Biochemist: Which surface of the target does this antibody Fv cover?

Structural biologist: The target is phosphoribosylpyrophosphate synthetase from Fulvivirga, possibly just one domain. The Fv covers a helix near its N-terminus, the adjoining strands and several loops, a mix of hydrophobic and charged side chains. All structures and binding outcomes here are computed, not measured.

Biochemist: The target sequence is: MSTHNLKPLSEVIDDLKKKGFDTDFIYRDGKLHAMNKDKSYNAEDITIKEEYRFEGDSDPADMSILYAIVTSDGEKGSVVDTYGAESDTDLEEFLGHARYEA

The starting Fv, numbered sequentially along each chain, is: VH: QVQLVQSGAEVKKPGSSVKVSCKASGGTFSKDTIGWVRQAPGQGLEWVGSVPFINLFPNYARKFQGRVTITADKSSNIAYMELTSLRFEDTAVYYCARAENSDDDDSGSSHPNGMDVWGQGTTVTVSS VL: QSALTQPPSASGSPGQSVTISCTGTYNGDQEYGYVSWYQQHAGKVPKLMIFEVSKRPSGVPDRFSGSKSGNTASLTVSGLQAEDEADYYCSSFLRLLYKWVFGGGTKLTVL

Predicted starting complex, target first:
Amino acid sequence: MSTHNLKPLSEVIDDLKKKGFDTDFIYRDGKLHAMNKDKSYNAEDITIKEEYRFEGDSDPADMSILYAIVTSDGEKGSVVDTYGAESDTDLEEFLGHARYEA
Amino acid sequence: QVQLVQSGAEVKKPGSSVKVSCKASGGTFSKDTIGWVRQAPGQGLEWVGSVPFINLFPNYARKFQGRVTITADKSSNIAYMELTSLRFEDTAVYYCARAENSDDDDSGSSHPNGMDVWGQGTTVTVSS
Amino acid sequence: QSALTQPPSASGSPGQSVTISCTGTYNGDQEYGYVSWYQQHAGKVPKLMIFEVSKRPSGVPDRFSGSKSGNTASLTVSGLQAEDEADYYCSSFLRLLYKWVFGGGTKLTVL
Repeated sequence: MSTHNLKPLSEVIDDLKKKGFDTDFIYRDGKLHAMNKDKSYNAEDITIKEEYRFEGDSDPADMSILYAIVTSDGEKGSVVDTYGAESDTDLEEFLGHARYEA
Repeated sequence: QVQLVQSGAEVKKPGSSVKVSCKASGGTFSKDTIGWVRQAPGQGLEWVGSVPFINLFPNYARKFQGRVTITADKSSNIAYMELTSLRFEDTAVYYCARAENSDDDDSGSSHPNGMDVWGQGTTVTVSS
Repeated sequence: QSALTQPPSASGSPGQSVTISCTGTYNGDQEYGYVSWYQQHAGKVPKLMIFEVSKRPSGVPDRFSGSKSGNTASLTVSGLQAEDEADYYCSSFLRLLYKWVFGGGTKLTVL
């Protein structure tokens, strides 16, 4: 399931980039948006390949989950769910409707 | 040559709104982000928010969330910043600035570069 | 990550080198910031001097250099000249938040 909990986030992002997972996604207003493209997706269009959990080095309240995803039209990338004051989305509920690789 | 030209100075009363425009010309902007940065008299630079032209999905500094709306029109290459419920401390020069997205050879993720082209600034004065 | 801290002032004599620091409070290794530096002369618009930590835009002299170690970025101005007297701001693009943050600025005085 999660295979990279002890790696730094920047290292995981670089590894995913090398595997072609290089699109950054942001959840907003009920959809997942590809930030470098004019594309957005419903949860049903998303397959979650992996998730990586990170705890902050200096502040445990800064927990994050990075999801590696593939879209139905072939985009590959990541979305980050951060907890605390910066979070203003229902990303976990949205991704509860996504497909998961078995 | 890329240029950003902003709308003219505004004098506003407290509680009113202001909408500043920023016309981008001299290039292709479909992958660019327009940022809004303000500078109160004698103070430093403060990021207000930004909008990428490719998807028009704005991001705002937390301080301005709920009072600012940033939009853009792809067809005219004009970005707008509207700030509502103006206060005396909103008196500042408001700049728009272009950040070009990185075009990495590795076909990796792109990200905005630094803000390399700046508008001339729009002075907004909030006074009774 | 909340704020970028810069010293309020720095100074040097002509021909010397000055280094201006920019320290951020980042959320462990979750920060993935692209640091830029801006020069602003009094009454002028800001000018981009450094982007992506250490890259110079065309037309910026190579005596301006940037680096980063841990949570601290640095702008070094070597061969200091009178026209380098200005305010200098660091900025970071926080990729995971798609947001920018600016430091408080450093007034560089050429003695």

What does light Q30E do?

Structural biologist: Computed binding goes down. Light Q30 rests against target L9, and the mutant has no reliable pose. A negative charge may be unwelcome beside that leucine and the helix's acidic residues.

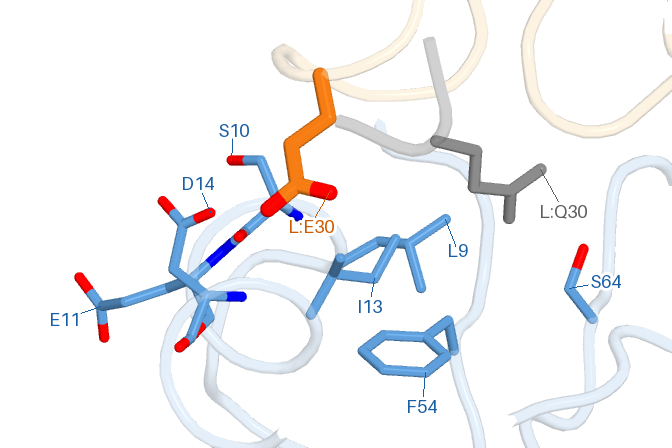
Light Q30E on the earlier pose near target L9 and D14, with the old side chain gray, the new one orange and target residues blue. Only one of the repeated predictions is pictured each time, with dashes for its possible hydrogen bonds; the discussion ignores those that don't recur across predictions.

Biochemist: And light R95F with light Y98S?

Structural biologist: The pair is predicted to be deleterious. Light R95 forms a salt bridge with target D24, while light Y98 lies against target I26 and M35 and hydrogen-bonds to N36. The mutant cannot be placed confidently, and losing either the charge or the tyrosine ring could be responsible.

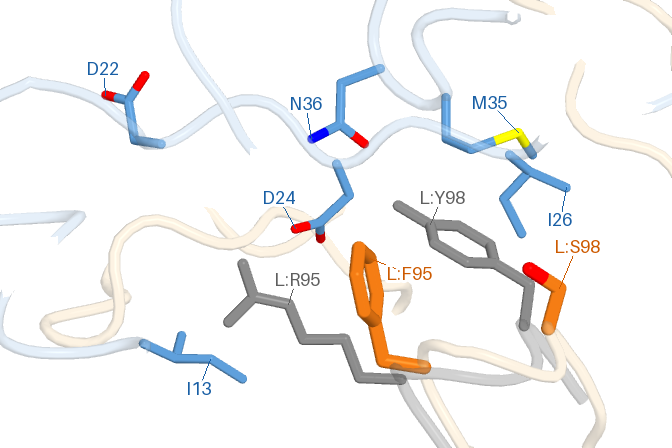
Light R95F and Y98S overlaid on the earlier pose, with target D24, I26, M35 and N36.

Biochemist: What about light L97F?

Structural biologist: It is predicted to be neutral. Leucine touches target E86, whereas phenylalanine touches T82, and light R95 gains a hydrogen bond to the target D22 backbone. The ring apparently trades one contact for another, and the starting Fv remains the working design.

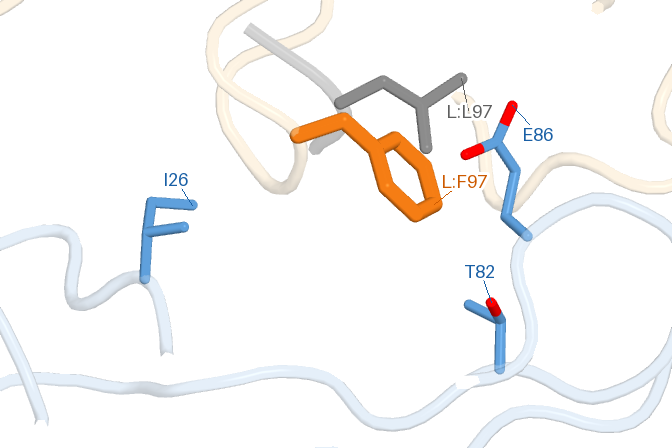
Light L97F among target I26, T82 and E86.

Biochemist: Heavy S109M together with light D29L?

Structural biologist: That mutant is inferior by the score. Heavy S109 sits against target D22, and light D29 grazes target P8, L9, S10 and D57. Both changes put greasy side chains in fairly polar surroundings, but the new pose is too uncertain to confirm that explanation.

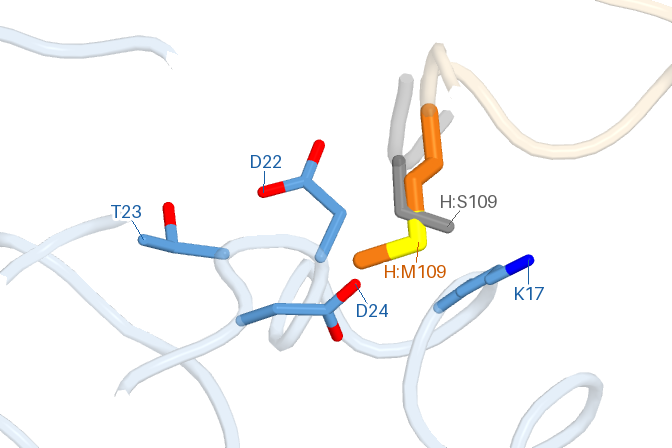
Heavy S109M beside target K17, D22 and D24.

Biochemist: How does heavy P52V fare?

Structural biologist: Computed binding goes up, and it enters the working design. In CDR-H2, the proline has no consistent target contact, but valine reaches target M35. Heavy F57 adds contacts with target I26 and M35, and heavy N55 gains a hydrogen bond to the target A34 backbone. Replacing proline may let the loop settle onto this hydrophobic patch, outweighing a lost salt bridge between light K99 and target E86.

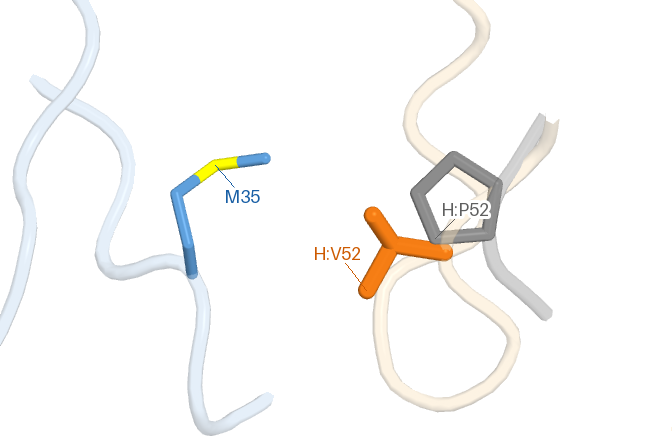
Heavy P52V next to target M35.

Biochemist: What happens with heavy N55Y and F57R?

Structural biologist: They are predicted to destabilize the complex severely. Heavy N55 bonds to the target A34 backbone, and heavy F57 nestles among target I26, R28, H33 and M35. No dependable pose emerges. Tyrosine may crowd the first site, and arginine would bring positive charge next to target R28.

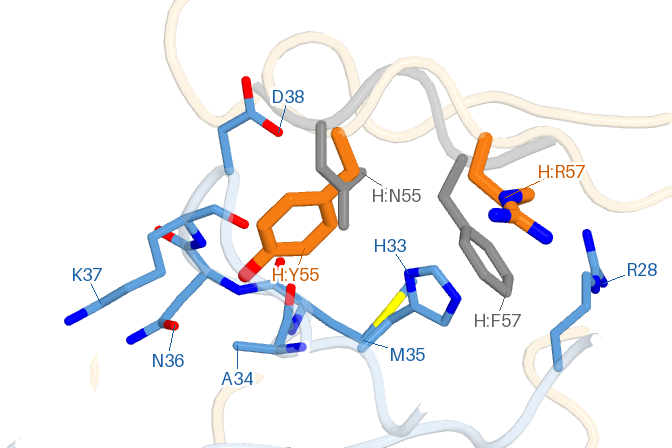
Heavy N55Y and F57R on the earlier pose, with target R28, H33, A34 and M35.

Biochemist: And heavy P58D with S107D?

Structural biologist: This pair is predicted to be beneficial, and both changes are kept. Heavy D58 retains the proline's backbone hydrogen bond to target R28 and adds a salt bridge with it. Heavy position 107 only brushes target D22 before, and K17 and D22 after. The bridge is the likelier contributor, though the changes come together.

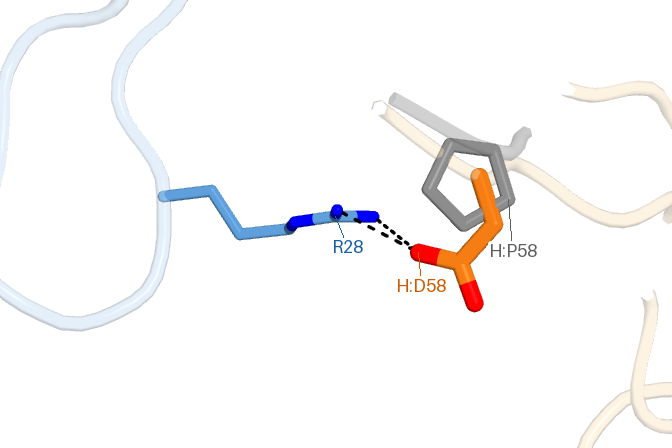
Heavy P58D beside target R28.

Biochemist: What about heavy I54Y with N55W?

Structural biologist: Computed binding goes down sharply. Heavy I54 leans on target N36 and K37, next to the bond from heavy N55 to target A34. The mutant's placement is uncertain, but two large rings may not fit so close to this target loop.

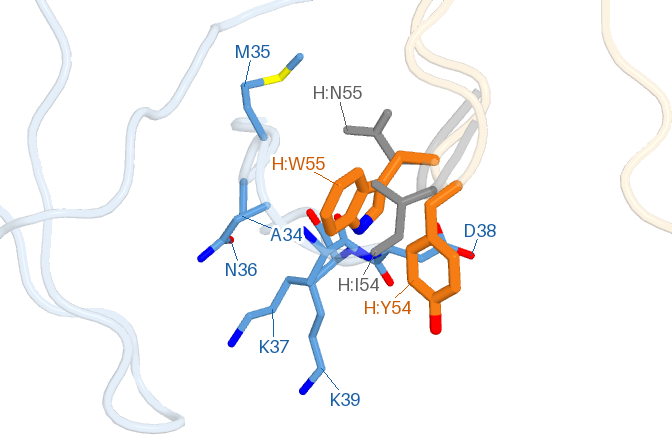
Heavy I54Y and N55W overlaid on the earlier pose, along target A34 to K39.

Biochemist: Heavy N101Y with G108R?

Structural biologist: The mutant is superior by the score and becomes the working design. In CDR-H3, heavy N101 hardly reaches target M35, whereas tyrosine lies against target N36. Heavy position 108 goes from skimming target D22 to skimming D14 and K17. The ring may add buried surface and the arginine may suit the nearby acid, but their shares are unknown.

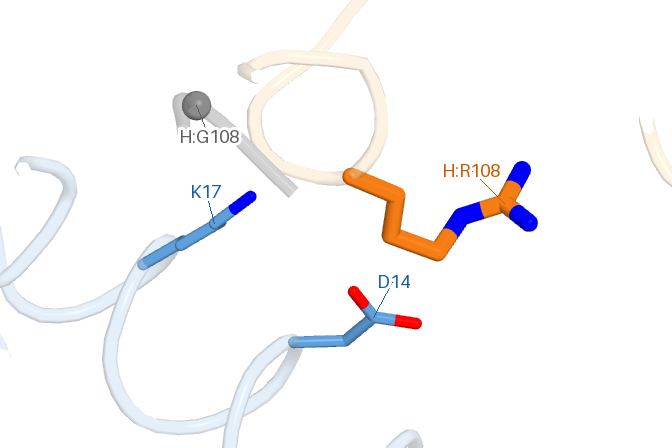
Heavy G108R near target D14 and K17, with the old binder laid onto the new pose.

Biochemist: What do heavy D58Q and Y101R do?

Structural biologist: They are predicted to be damaging. Heavy Q58 keeps the backbone hydrogen bond to target R28 but loses the salt bridge, while heavy R101 still touches target N36. That fits a preference for an acid at heavy 58, although losing the ring could also matter.

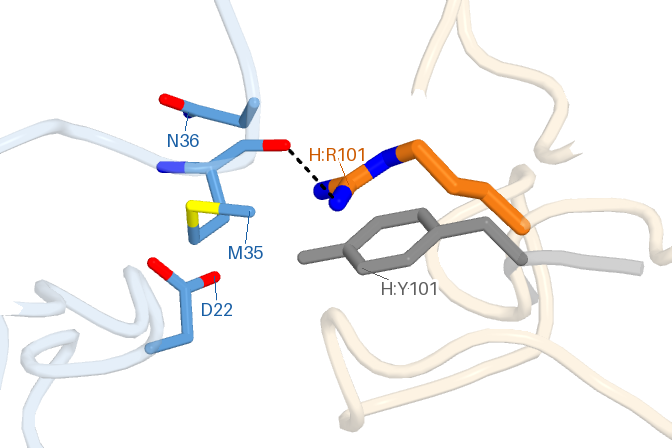
Heavy Y101R with target D22, M35 and N36.

Biochemist: And heavy N55M with Y101K?

Structural biologist: Computed binding goes down a long way. Methionine touches target M35 and D38 but gives up the hydrogen bond to A34, and lysine scarcely reaches target N36. The pose shifts, and heavy I54 loses target N36 and K37. Heavy R108 gains a salt bridge with target D22 and a backbone bond to N36, apparently too little to compensate.

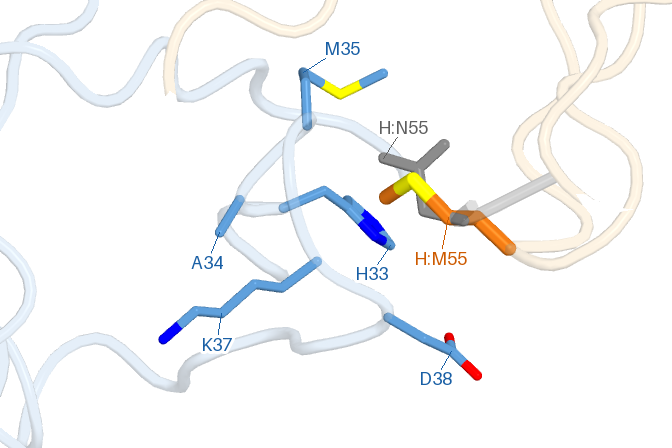
Heavy N55M near target A34, M35 and D38.

Biochemist: How about heavy S110P with light L96T?

Structural biologist: Together they are predicted to stabilize the complex, and both are carried forward. Heavy S110 is only loosely near the target, while proline rests on target D22. The smaller light T96 keeps target V80 but lets go of L9. Along the target helix, heavy D105 gains a backbone hydrogen bond to K17, heavy R108 a salt bridge with D14, and heavy S109 contact with I13. Proline may shape CDR-H3 to fit there, though the threonine could contribute too.

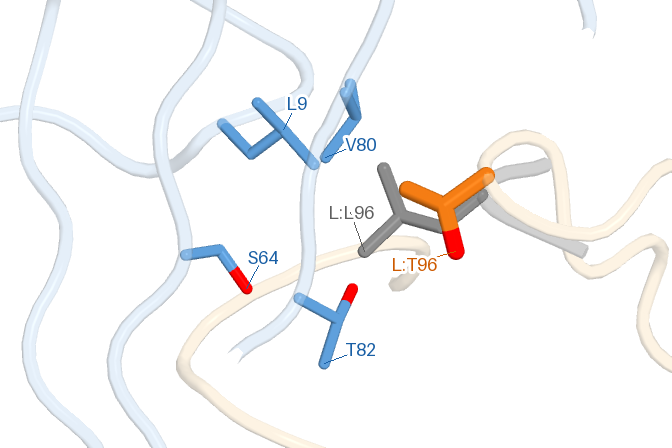
Light L96T among target L9, V80 and T82.

Biochemist: What comes of heavy N55F with light R95E?

Structural biologist: This mutant is far inferior by the score, with no trustworthy pose. Phenylalanine lacks the amide with which heavy N55 can bond to target A34. Light R95 lies against target I13 and pairs with D24, which a glutamate would probably repel.

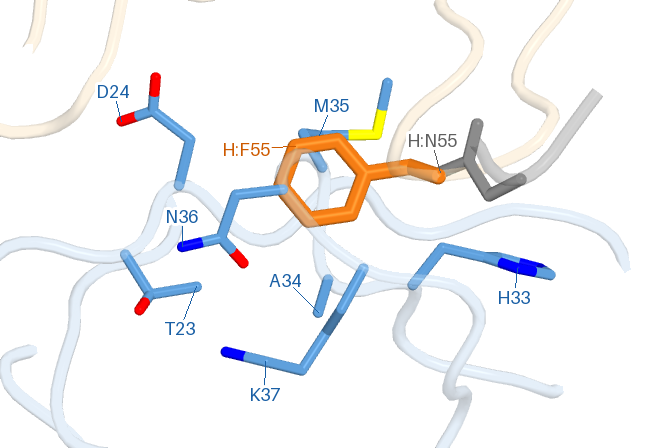
Heavy N55F on the earlier pose, near target H33, A34 and M35.

Biochemist: And heavy V52A with Y101N?

Structural biologist: The pair is predicted to be deleterious. Alanine loses the valine's by now faint contact with target M35, and asparagine hydrogen-bonds to target N36 in place of the ring's packing. New hydrogen bonds appear elsewhere, but heavy N55 loses target A34, heavy D106 loses K17 and heavy S109 loses I13. The smaller side chains may support both loops less well.

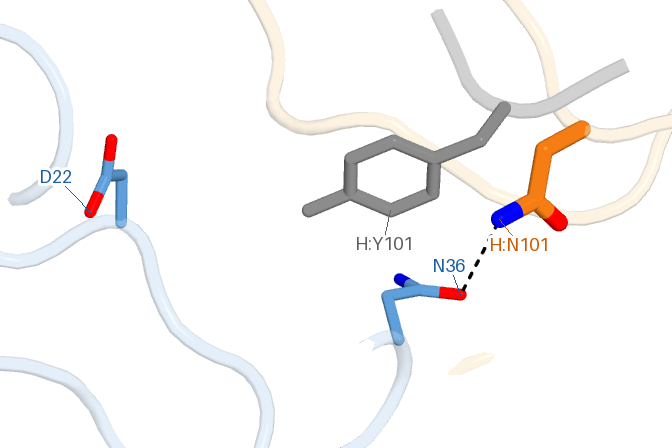
Heavy Y101N beside target D22 and N36.

Biochemist: Which design is best overall?

Structural biologist: The one carrying heavy P52V, P58D, N101Y, S107D, G108R and S110P, plus light L96T. It is far superior to the start by the score, and its interface is confidently predicted. Its sequence is: VH: QVQLVQSGAEVKKPGSSVKVSCKASGGTFSKDTIGWVRQAPGQGLEWVGSVVFINLFDNYARKFQGRVTITADKSSNIAYMELTSLRFEDTAVYYCARAEYSDDDDDRSPHPNGMDVWGQGTTVTVSS VL: QSALTQPPSASGSPGQSVTISCTGTYNGDQEYGYVSWYQQHAGKVPKLMIFEVSKRPSGVPDRFSGSKSGNTASLTVSGLQAEDEADYYCSSFLRTLYKWVFGGGTKLTVL

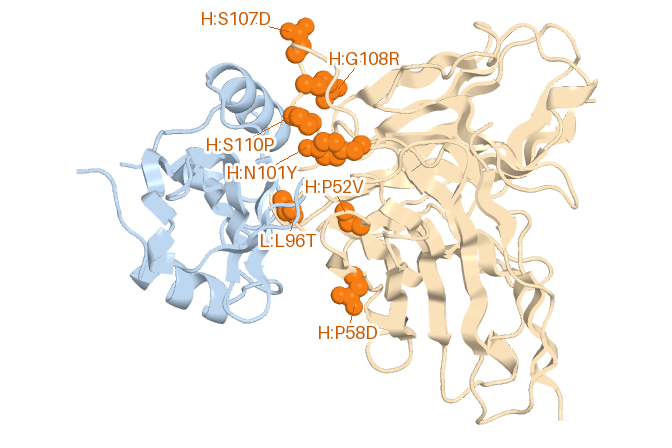
The final complex, with the target pale blue, the binder pale orange and changed side chains as orange spheres.

Biochemist: So what does this target want from a binder?

Structural biologist: The predictions favor covering target I26 and M35 with the rings of heavy F57 and light Y98, with valine nearby at heavy 52. Around that patch they favor complementary charges: heavy D58 for target R28, light R95 for D24, heavy R108 for D14, and the framework's heavy R62 and K74 for E86 and D38. They also favor a compact amide at heavy 55 for the target A34 backbone, heavy I54 and Y101 against target N36, and proline at heavy 110 against target D22.

They disfavor an acid at light 30. With less certainty, because these changes come in pairs, they disfavor bulky replacements at heavy 54 and 55, losing the rings at heavy 57, heavy 101 or light 98, and removing the charge at heavy 58 or light 95.